Mutating a minibinder against a response regulator receiver protein

The target is a response regulator receiver protein from Alphaproteobacteria.

Target sequence: MTARRIIHIVDDEAIVRASIVSLVQAHGPFECREYADGEACLAVIDAIEPGCVVLDLQLDEVGGSKLIRALAERQDRFRMVVVTGLSDLATAIEAFRLGAVDFLHKPYEMRALLDAIDRGFHLLEQGGEPPALVAEARARLARLTPDEARVLALLIQGGTNQDIARMLGVDSRKVQIDRARALAAIDAPSILAAIRTAAIAGWPPAAG

Starting binder sequence: DLRDPFQTLLDLMEEVEREAKEEGDDLYPELRDLREEYRRLLERYKRTGDPEIIEELEDAQMKFLQAVIERRRRRRR

The two are predicted to dock like this:
């Protein structure tokens, strides 16, 4: 493999960017490019090399949103790994819906970030997730009851418990119960883990 | 080489530590101790080349980053 592996790092804190550079360069022949905000990256997005983009969802609202959408339109050249603070779950779900490879809670686990970057390059280089990972993710999702599946599908589209309750014509306590059961059924320790499993599986299947 | 990522990170840790001290931040003692641990580990890594030290460097940097994130949260309220 002779292709250069470029990682674009978008975060407003130099210490955070340097931490990521240090980590990835200790674990592989990655080249890093750094951007202090989403607009800086967006301004050059059509001129920079293809690669994996590690971006912080706590970027200012306008620049971060524009960058996520621009990356979603350029998945042949870029795959994004999103990091998120505690209060940014809704934005993380939107980035996932737009094709993010993975979501990481800040401060991220080092192995989780390296794994997400490797998957991003696998997607760029091979055009899809490994079949064994897809099969495992689909097997987990097959454990869902119909009620649990409907709740999870609406959750990954960004629905709050109140939104989901309204759409399904049920009480929001039942949504909370089915949500918790869905996570347990698929062995997901968090909402983000469930979304990751669904993404790997291509779940829910396209309505056709 | 000015592109040594370990040294670059240490330099930034020192800047963050200095700012925390000047501001009287409650997290200053933790930041100082973690930066000194990272510095010692980096010196040992440069001397020995022992790849097992890389894991210790990574653990120290993640703890430092946790403290940076906590300091940021307190300042934002």
């Amino acid at each position: 493999m002779t292709a250069r592996r470029i990682i674009h790092i978008v975060d407003d804190e130099a210490i955070v960017r340097a931490s990521i550079v240090s980590l990835v360069q200790a674990h592989g022949p990655f080249e890093c490019r750094e951007y202090a905000d989403g607009e800086a990256c967006l301004a050059v997005i059509d001129a920079i090399e293809p690669g994996c983009v590690v971006l912080d969802l706590q970027l200012d609202e306008v620049g971060g949103s524009k960058l996520i959408r621009a990356l979603a339109e350029r998945q042949d050249r870029f795959r994004m790994v999103v990091v998120t603070g505690l209060s940014d779950l809704a934005t993380a779900i939107e980035a996932f819906r737009l094709g993010a490879v993975d979501f990481l809670h800040k401060p991220y686990e080092m192995r989780a970030l390296l794994d997400a970057i490797d998957r991003g390059f696998h997607l760029l280089e091979q055009g899809g997730e490994p079949p064994a990972l897809v099969a495992e993710a689909r097997a987990r999702l097959a454990r869902l009851t119909p009620d649990e599946a409907r709740v999870l599908a609406l959750l990954i589209q960004g629905g709050t418990n109140q939104d989901i309750a309204r759409m399904l014509g049920v009480d929001s306590r039942k949504v909370q119960i089915d949500r918790a059961r869905a996570l347990a059924a698929i062995d997901a320790p968090s909402i983000l883990a469930a979304i990751r499993t669904a993404a790997i599986a291509g779940w829910p299947p396209a309505a056709g | 080489d000015l592109r040594d990522p370990f040294q670059t990170l240490l330099d930034l840790m020192e800047e963050v530590e200095r700012e925390a001290k000047e501001e009287g931040d409650d997290l200053y003692p933790e930041l100082r101790d973690l930066r000194e641990e990272y510095r010692r580990l980096l010196e040992r890594y440069k001397r020995t080349g022992d790849p097992e030290i890389i894991e210790e460097l990574e653990d120290a940097q993640m703890k430092f980053l946790q403290a940076v994130i906590e300091r940021r949260r307190r300042r934002r309220r």

Every structure here is a prediction, and each effect on binding is computed from those structures rather than measured.

The first candidate carries T8I, in helix 1 of the binder, and its modelled interaction is essentially unchanged. T8 has no consistent contact with the target, and isoleucine only grazes target A18. The added hydrophobic surface probably lies too far out to matter. The starting design remains the parent sequence, the best so far and the one that receives the next mutation.

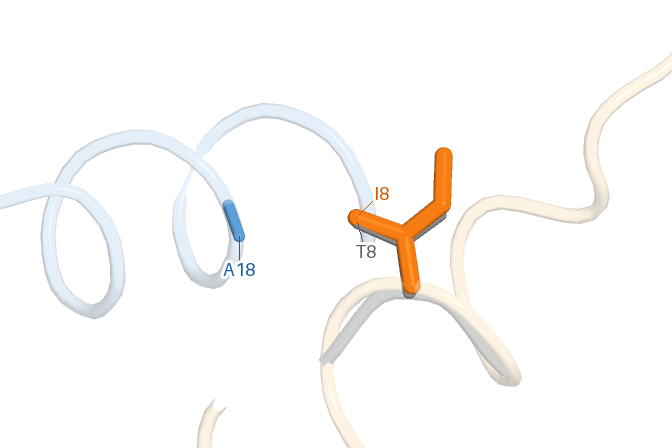
T8I beside target A18, with the old side chain in gray, the new one in orange and the target in blue. Dashes in these pictures mark polar contacts in a single prediction; the text follows the consensus of the predictions, so the two can differ.

M62I, in helix 3, gives a weaker predicted binder and is dropped. Both side chains rest against target Y108 and M110, so the contacts do not explain the loss. Branched isoleucine may fit that surface less comfortably than flexible methionine.

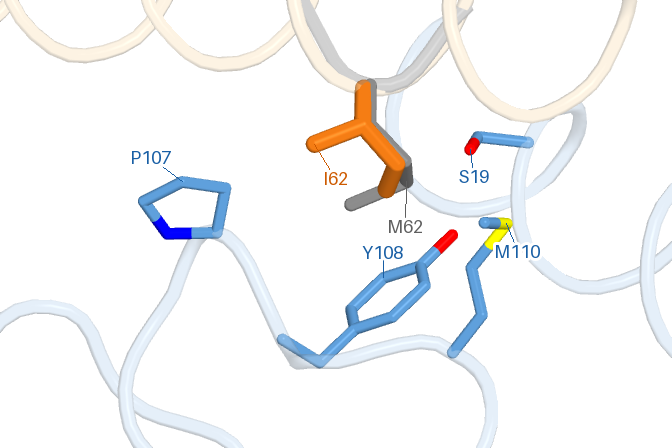
M62I with target S19, P107, Y108 and M110.

The next candidate combines L9F, L12F, D59E and L65D, and it is far inferior by the score. In the parent sequence, L9 and L12 together cover target A14, I15, A18 and S19, D59 brushes target M110, and L65 lies against target V16 and Y108. The mutant cannot be placed reliably on the target. A charge at a hydrophobic contact and bulky rings on helix 1 are both plausible causes, but their effects cannot be separated. None of the mutations is kept.

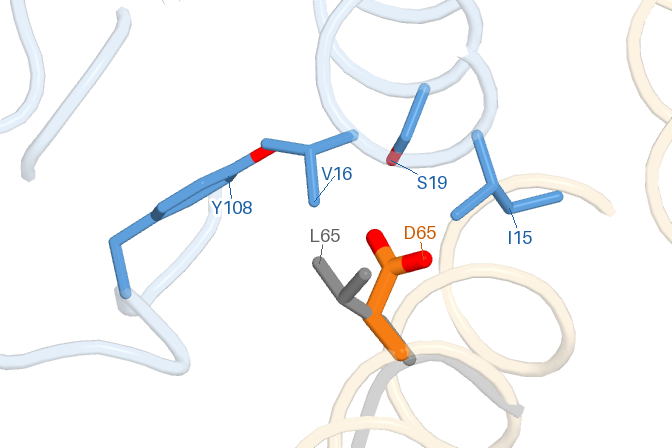
L65D laid onto the parent's pose, with target I15, V16, S19 and Y108.

With Q61W in helix 3, the modelled interaction gets much weaker. Q61 hydrogen bonds to target S19 and S22, including the backbone of S19, whereas the mutant has no dependable binding pose. Tryptophan is much larger and lacks the amide's ability to both donate and accept hydrogen bonds, which probably makes it a poor match for these serines. Q61 stays.

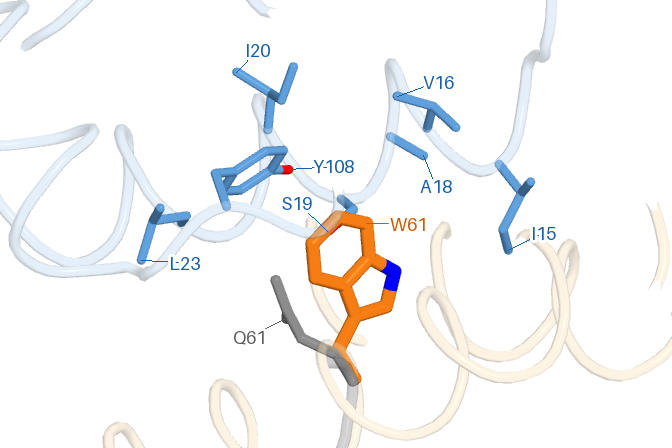
Q61W laid onto the parent's pose, with target residues including V16, S19, L23 and Y108.

V68M, further along helix 3, is inferior by the score. Valine only skims target E13 and I15, while methionine packs against I15. Elsewhere, binder F6 reaches target S22 and binder M62 reaches target P107, but binder L65 leaves target V16 and binder R72 loses its salt bridge to target D12. The losses seem to outweigh the gains, and the parent sequence stands.

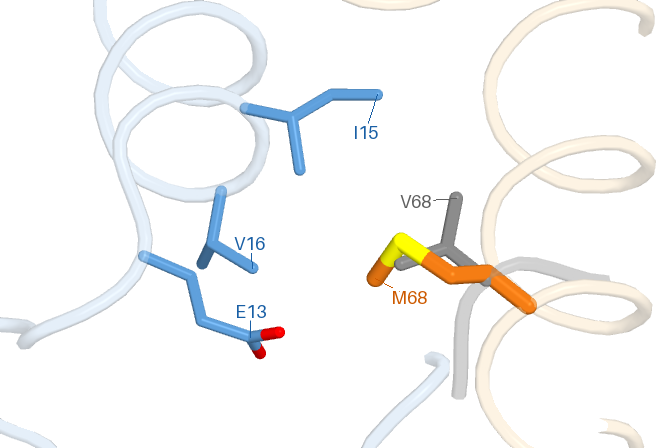
V68M with target E13, I15 and V16.

Next comes L12N in helix 1, and the modelled interaction gets stronger. Leucine touches target A14 and I15, and asparagine keeps these while adding A18. Meanwhile binder L9 loses contact with target I15, and binder Q61 loses its hydrogen bond to target S22. The smaller side chain may settle more easily against the alanines, although such mixed changes do not fully explain the gain. L12N enters the parent sequence.

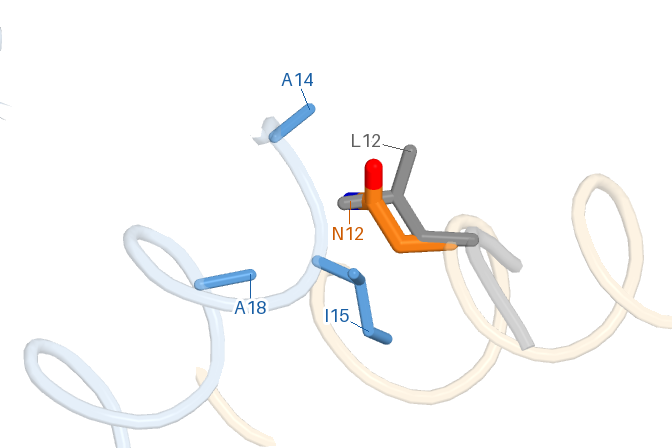
L12N with target A14, I15 and A18.

The Q61H candidate is expected to be a much weaker binder. In the parent sequence, Q61 still hydrogen bonds to the side chain and backbone of target S19, and with histidine the binder's placement becomes uncertain. Histidine is polar and smaller than tryptophan, yet both fare badly, which suggests that the site needs the particular reach and geometry of glutamine. The mutation is discarded.

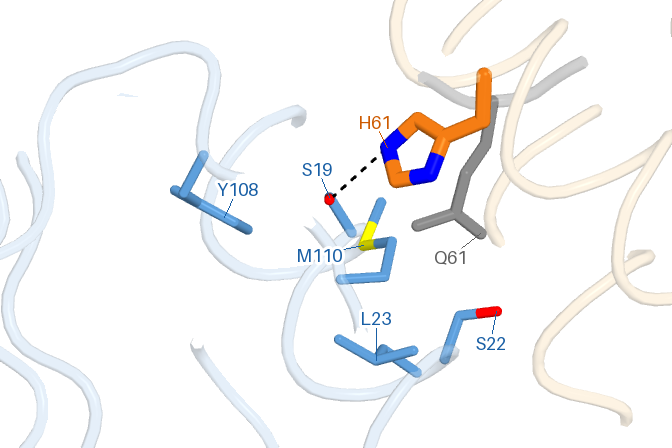
Q61H with target S19, S22, L23, Y108 and M110.

I69F, in helix 3, is superior by the score. Isoleucine lies against K106 and P107 in a target loop, and phenylalanine holds these while extending to target V16. The ring plausibly spans the nonpolar surface between that loop and the target helix, more than making up for a lost contact between binder L65 and target Y108. The parent sequence now carries L12N and I69F.

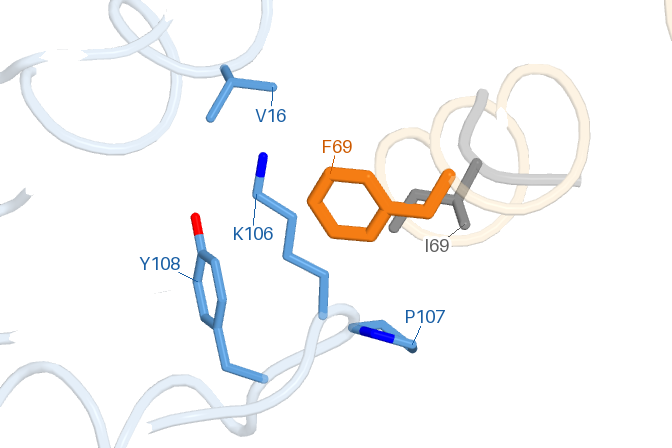
I69F with target V16, K106, P107 and Y108.

R72S, a turn further along helix 3, makes the modelled interaction weaker. Arginine forms salt bridges with target D12 and E13 and packs against E13, though it also sits near the like charge of target K106. Serine offers only a hydrogen bond to E13, while binder Q61 gains packing against target S19. Reaching the acidic pair appears to be worth more than relieving the repulsion, and R72 is retained.

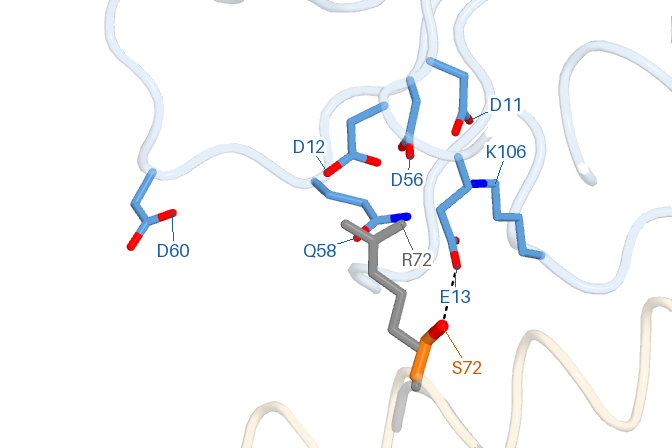
R72S with target residues including D12, E13 and K106.

Another candidate changes helix 3 with E58D, M62Q, Q66E and V68H, and it is expected to be a stronger binder. D58 keeps the glutamate's packing against target L23 and H27 and its hydrogen bond to H27, but no longer touches target M110. Q62 trades methionine's contact with target Y108 for E109 and M110, and hydrogen bonds to the M110 backbone. E66 rests on target P107 as the glutamine does. H68 keeps valine's contact with target I15 and adds packing and a hydrogen bond to target E13.

Around them, binder F6, I54 and Q61 gain contacts with target A26, H27 and M110, respectively. Binder Q61 loses its hydrogen bond to the target S19 backbone, binder L65 leaves target V16, and binder R72 gives up its salt bridge to target D12. The new hydrogen bonds may drive the improvement, but no single mutation can be credited. All four join the parent sequence.

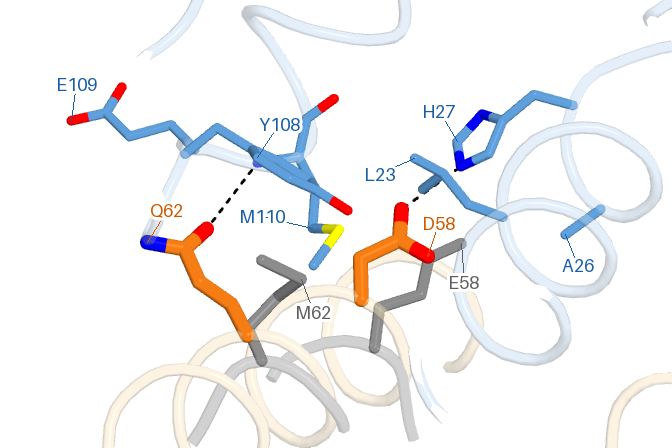
E58D and M62Q with target L23, A26, H27, Y108, E109 and M110.

P5T, early in helix 1, comes out about level by the score. Threonine keeps proline's contacts with target V21 and S22 and adds a hydrogen bond to target Q25. Binder L2 also reaches target Q25 and A26, but binder I54 and D58 lose their packing against target H27 and L23, respectively. Gains on one helix seem to cancel losses on the other, and P5 stays.

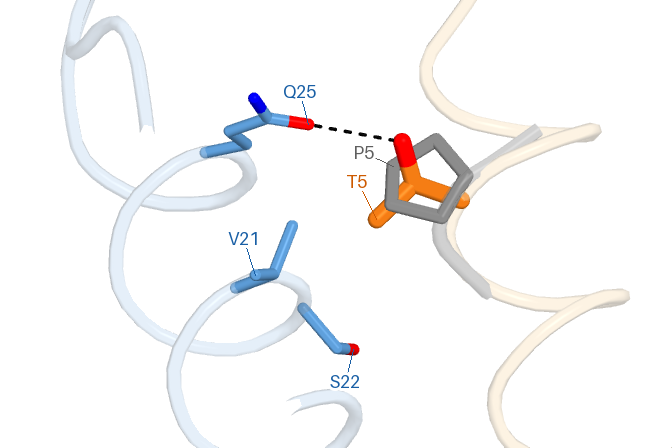
P5T with target V21, S22 and Q25.

With L65P, the candidate is expected to bind far more weakly and is set aside. L65 sits against target S19 in the parent sequence, while the mutant yields no trustworthy complex. Proline lacks the backbone hydrogen needed within a helix, so it probably distorts helix 3 as well as removing the leucine's contact.

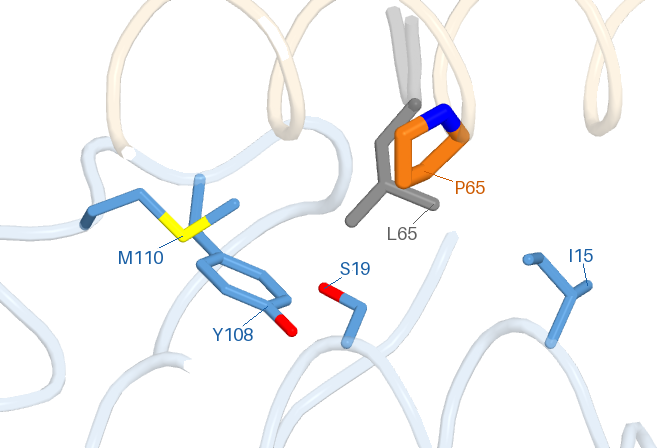
L65P with target I15, S19, Y108 and M110.

P5R, L65T, H68K and F69Y are tried together, and the modelled interaction gets far weaker. The binder adopts a different pose. Its residue 5 moves from target V21 and S22 to P189, and its residue 65 from target S19 to P107. K68 has no lasting contact to replace histidine's hold on target E13 and I15, and Y69 keeps target P107 but loses V16 and K106. With the whole interface rearranged, the cause cannot be traced to one mutation. The parent sequence is unchanged.

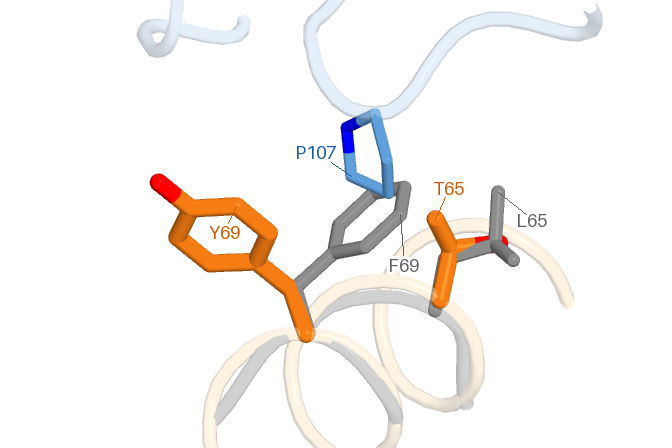
F69Y and L65T near target P107, with the parent binder laid onto the new pose.

The candidate with L9W, E66R, H68Y and R76A is far inferior by the score. W9 adds target I15 to leucine's contacts with A18, S19 and S22. R66 stays on target P107 and gains a salt bridge to E109, Y68 reproduces histidine's contacts, and A76 loses only a glancing touch on target Q58. Binder Q61 and Q62 gain hydrogen bonds to the target S19 backbone and E109, respectively. However, binder N12 loses target A14 and A18, and binder D58 loses target L23. Tryptophan may crowd its neighbour N12, but the contacts do not account for so large a drop. None of the four is carried forward.

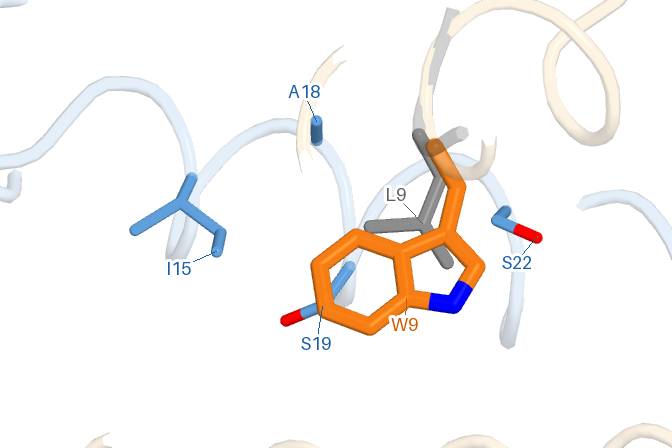
L9W with target I15, A18, S19 and S22.

P5A leaves predicted binding about where it is. Alanine keeps target S22 but loses V21, while binder L2 gains target Q25 and A26 and binder F6 gains target S22. As with threonine, binder I54 and D58 lose their respective packing against target H27 and L23. Position 5 appears to tolerate small side chains without profiting from the swap, and the parent sequence keeps proline.

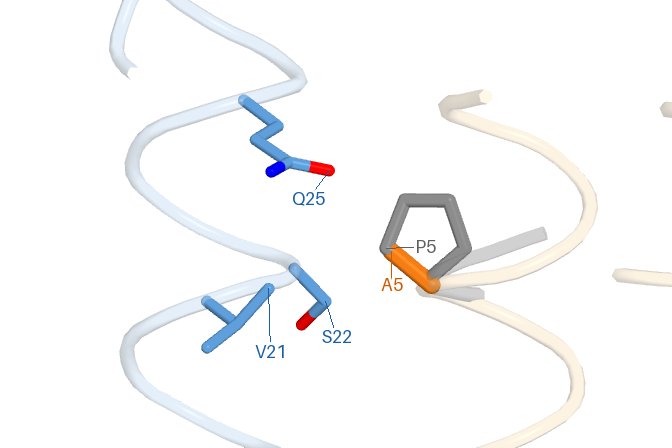
P5A with target V21, S22 and Q25.

H68Y on its own is comparable to the parent sequence by the score. Either ring hydrogen bonds to target E13 and packs against E13 and I15. Binder L65 gains target I15, while binder N12 loses target A18. This suggests that the large drop in the earlier candidate containing H68Y comes from its other mutations or from their combination. H68 is retained.

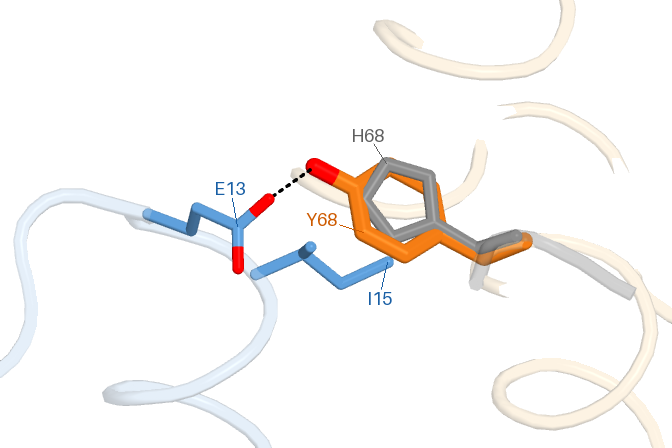
H68Y with target E13 and I15.

With R72Q, the modelled interaction holds roughly steady, and the mutation is not adopted. A hydrogen bond to target E13 replaces the salt bridge. Serine makes that bond too yet fares worse, perhaps because it is shorter, or because it is tested in a different parent sequence. Here R72 has no bridge to target D12 left to lose, and binder H68 also engages E13.

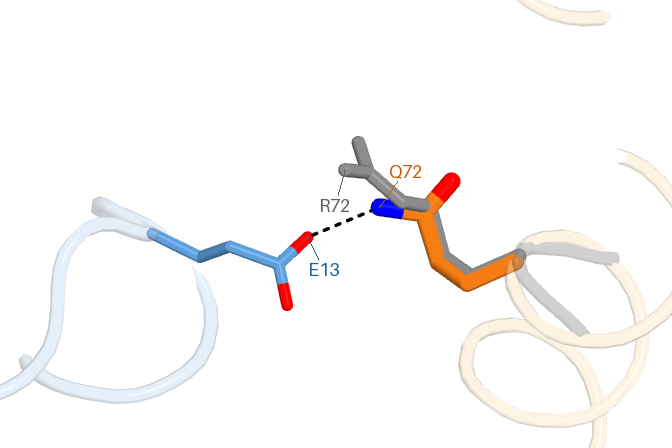
R72Q with target E13.

The best design overall carries L12N, E58D, M62Q, Q66E, V68H and I69F. Its interface is predicted with confidence, and it is expected to be a much stronger binder than the starting design.

Final binder sequence: DLRDPFQTLLDNMEEVEREAKEEGDDLYPELRDLREEYRRLLERYKRTGDPEIIEELDDAQQKFLEAHFERRRRRRR

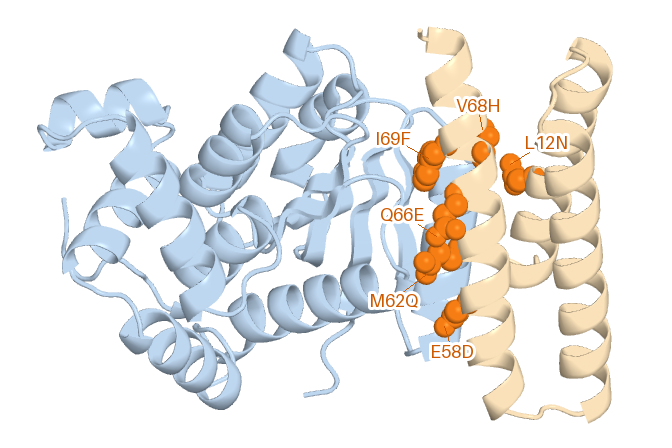
The final complex, with the target in pale blue, the binder in pale orange and the side chains that differ from the start as orange spheres.

For this target, the predictions favor an interface carried mainly by binder helix 3. They prefer glutamine at 61 to hydrogen bond with target S19, leucine beside it at 65, and phenylalanine at 69 to span target V16, K106 and P107, while binder F64 covers target I15. As a group, they also favor aspartate at 58 for target H27, glutamine at 62 for the target M110 backbone, glutamate at 66 against target P107 and histidine at 68 for target E13. Tyrosine serves about as well at 68, and position 72 suits a long polar side chain, arginine or glutamine, directed at target E13. On helix 1, the favored arrangement has asparagine at 12 against target A14, I15 and A18, leucine retained at 9, and a small residue at 5.

The predictions disfavor tryptophan or histidine at 61, proline at 65, isoleucine at 62, methionine at 68 and serine at 72. Large aromatics at 9 and polar residues at 65 also call for caution, although the evidence against them comes only from candidates with several mutations.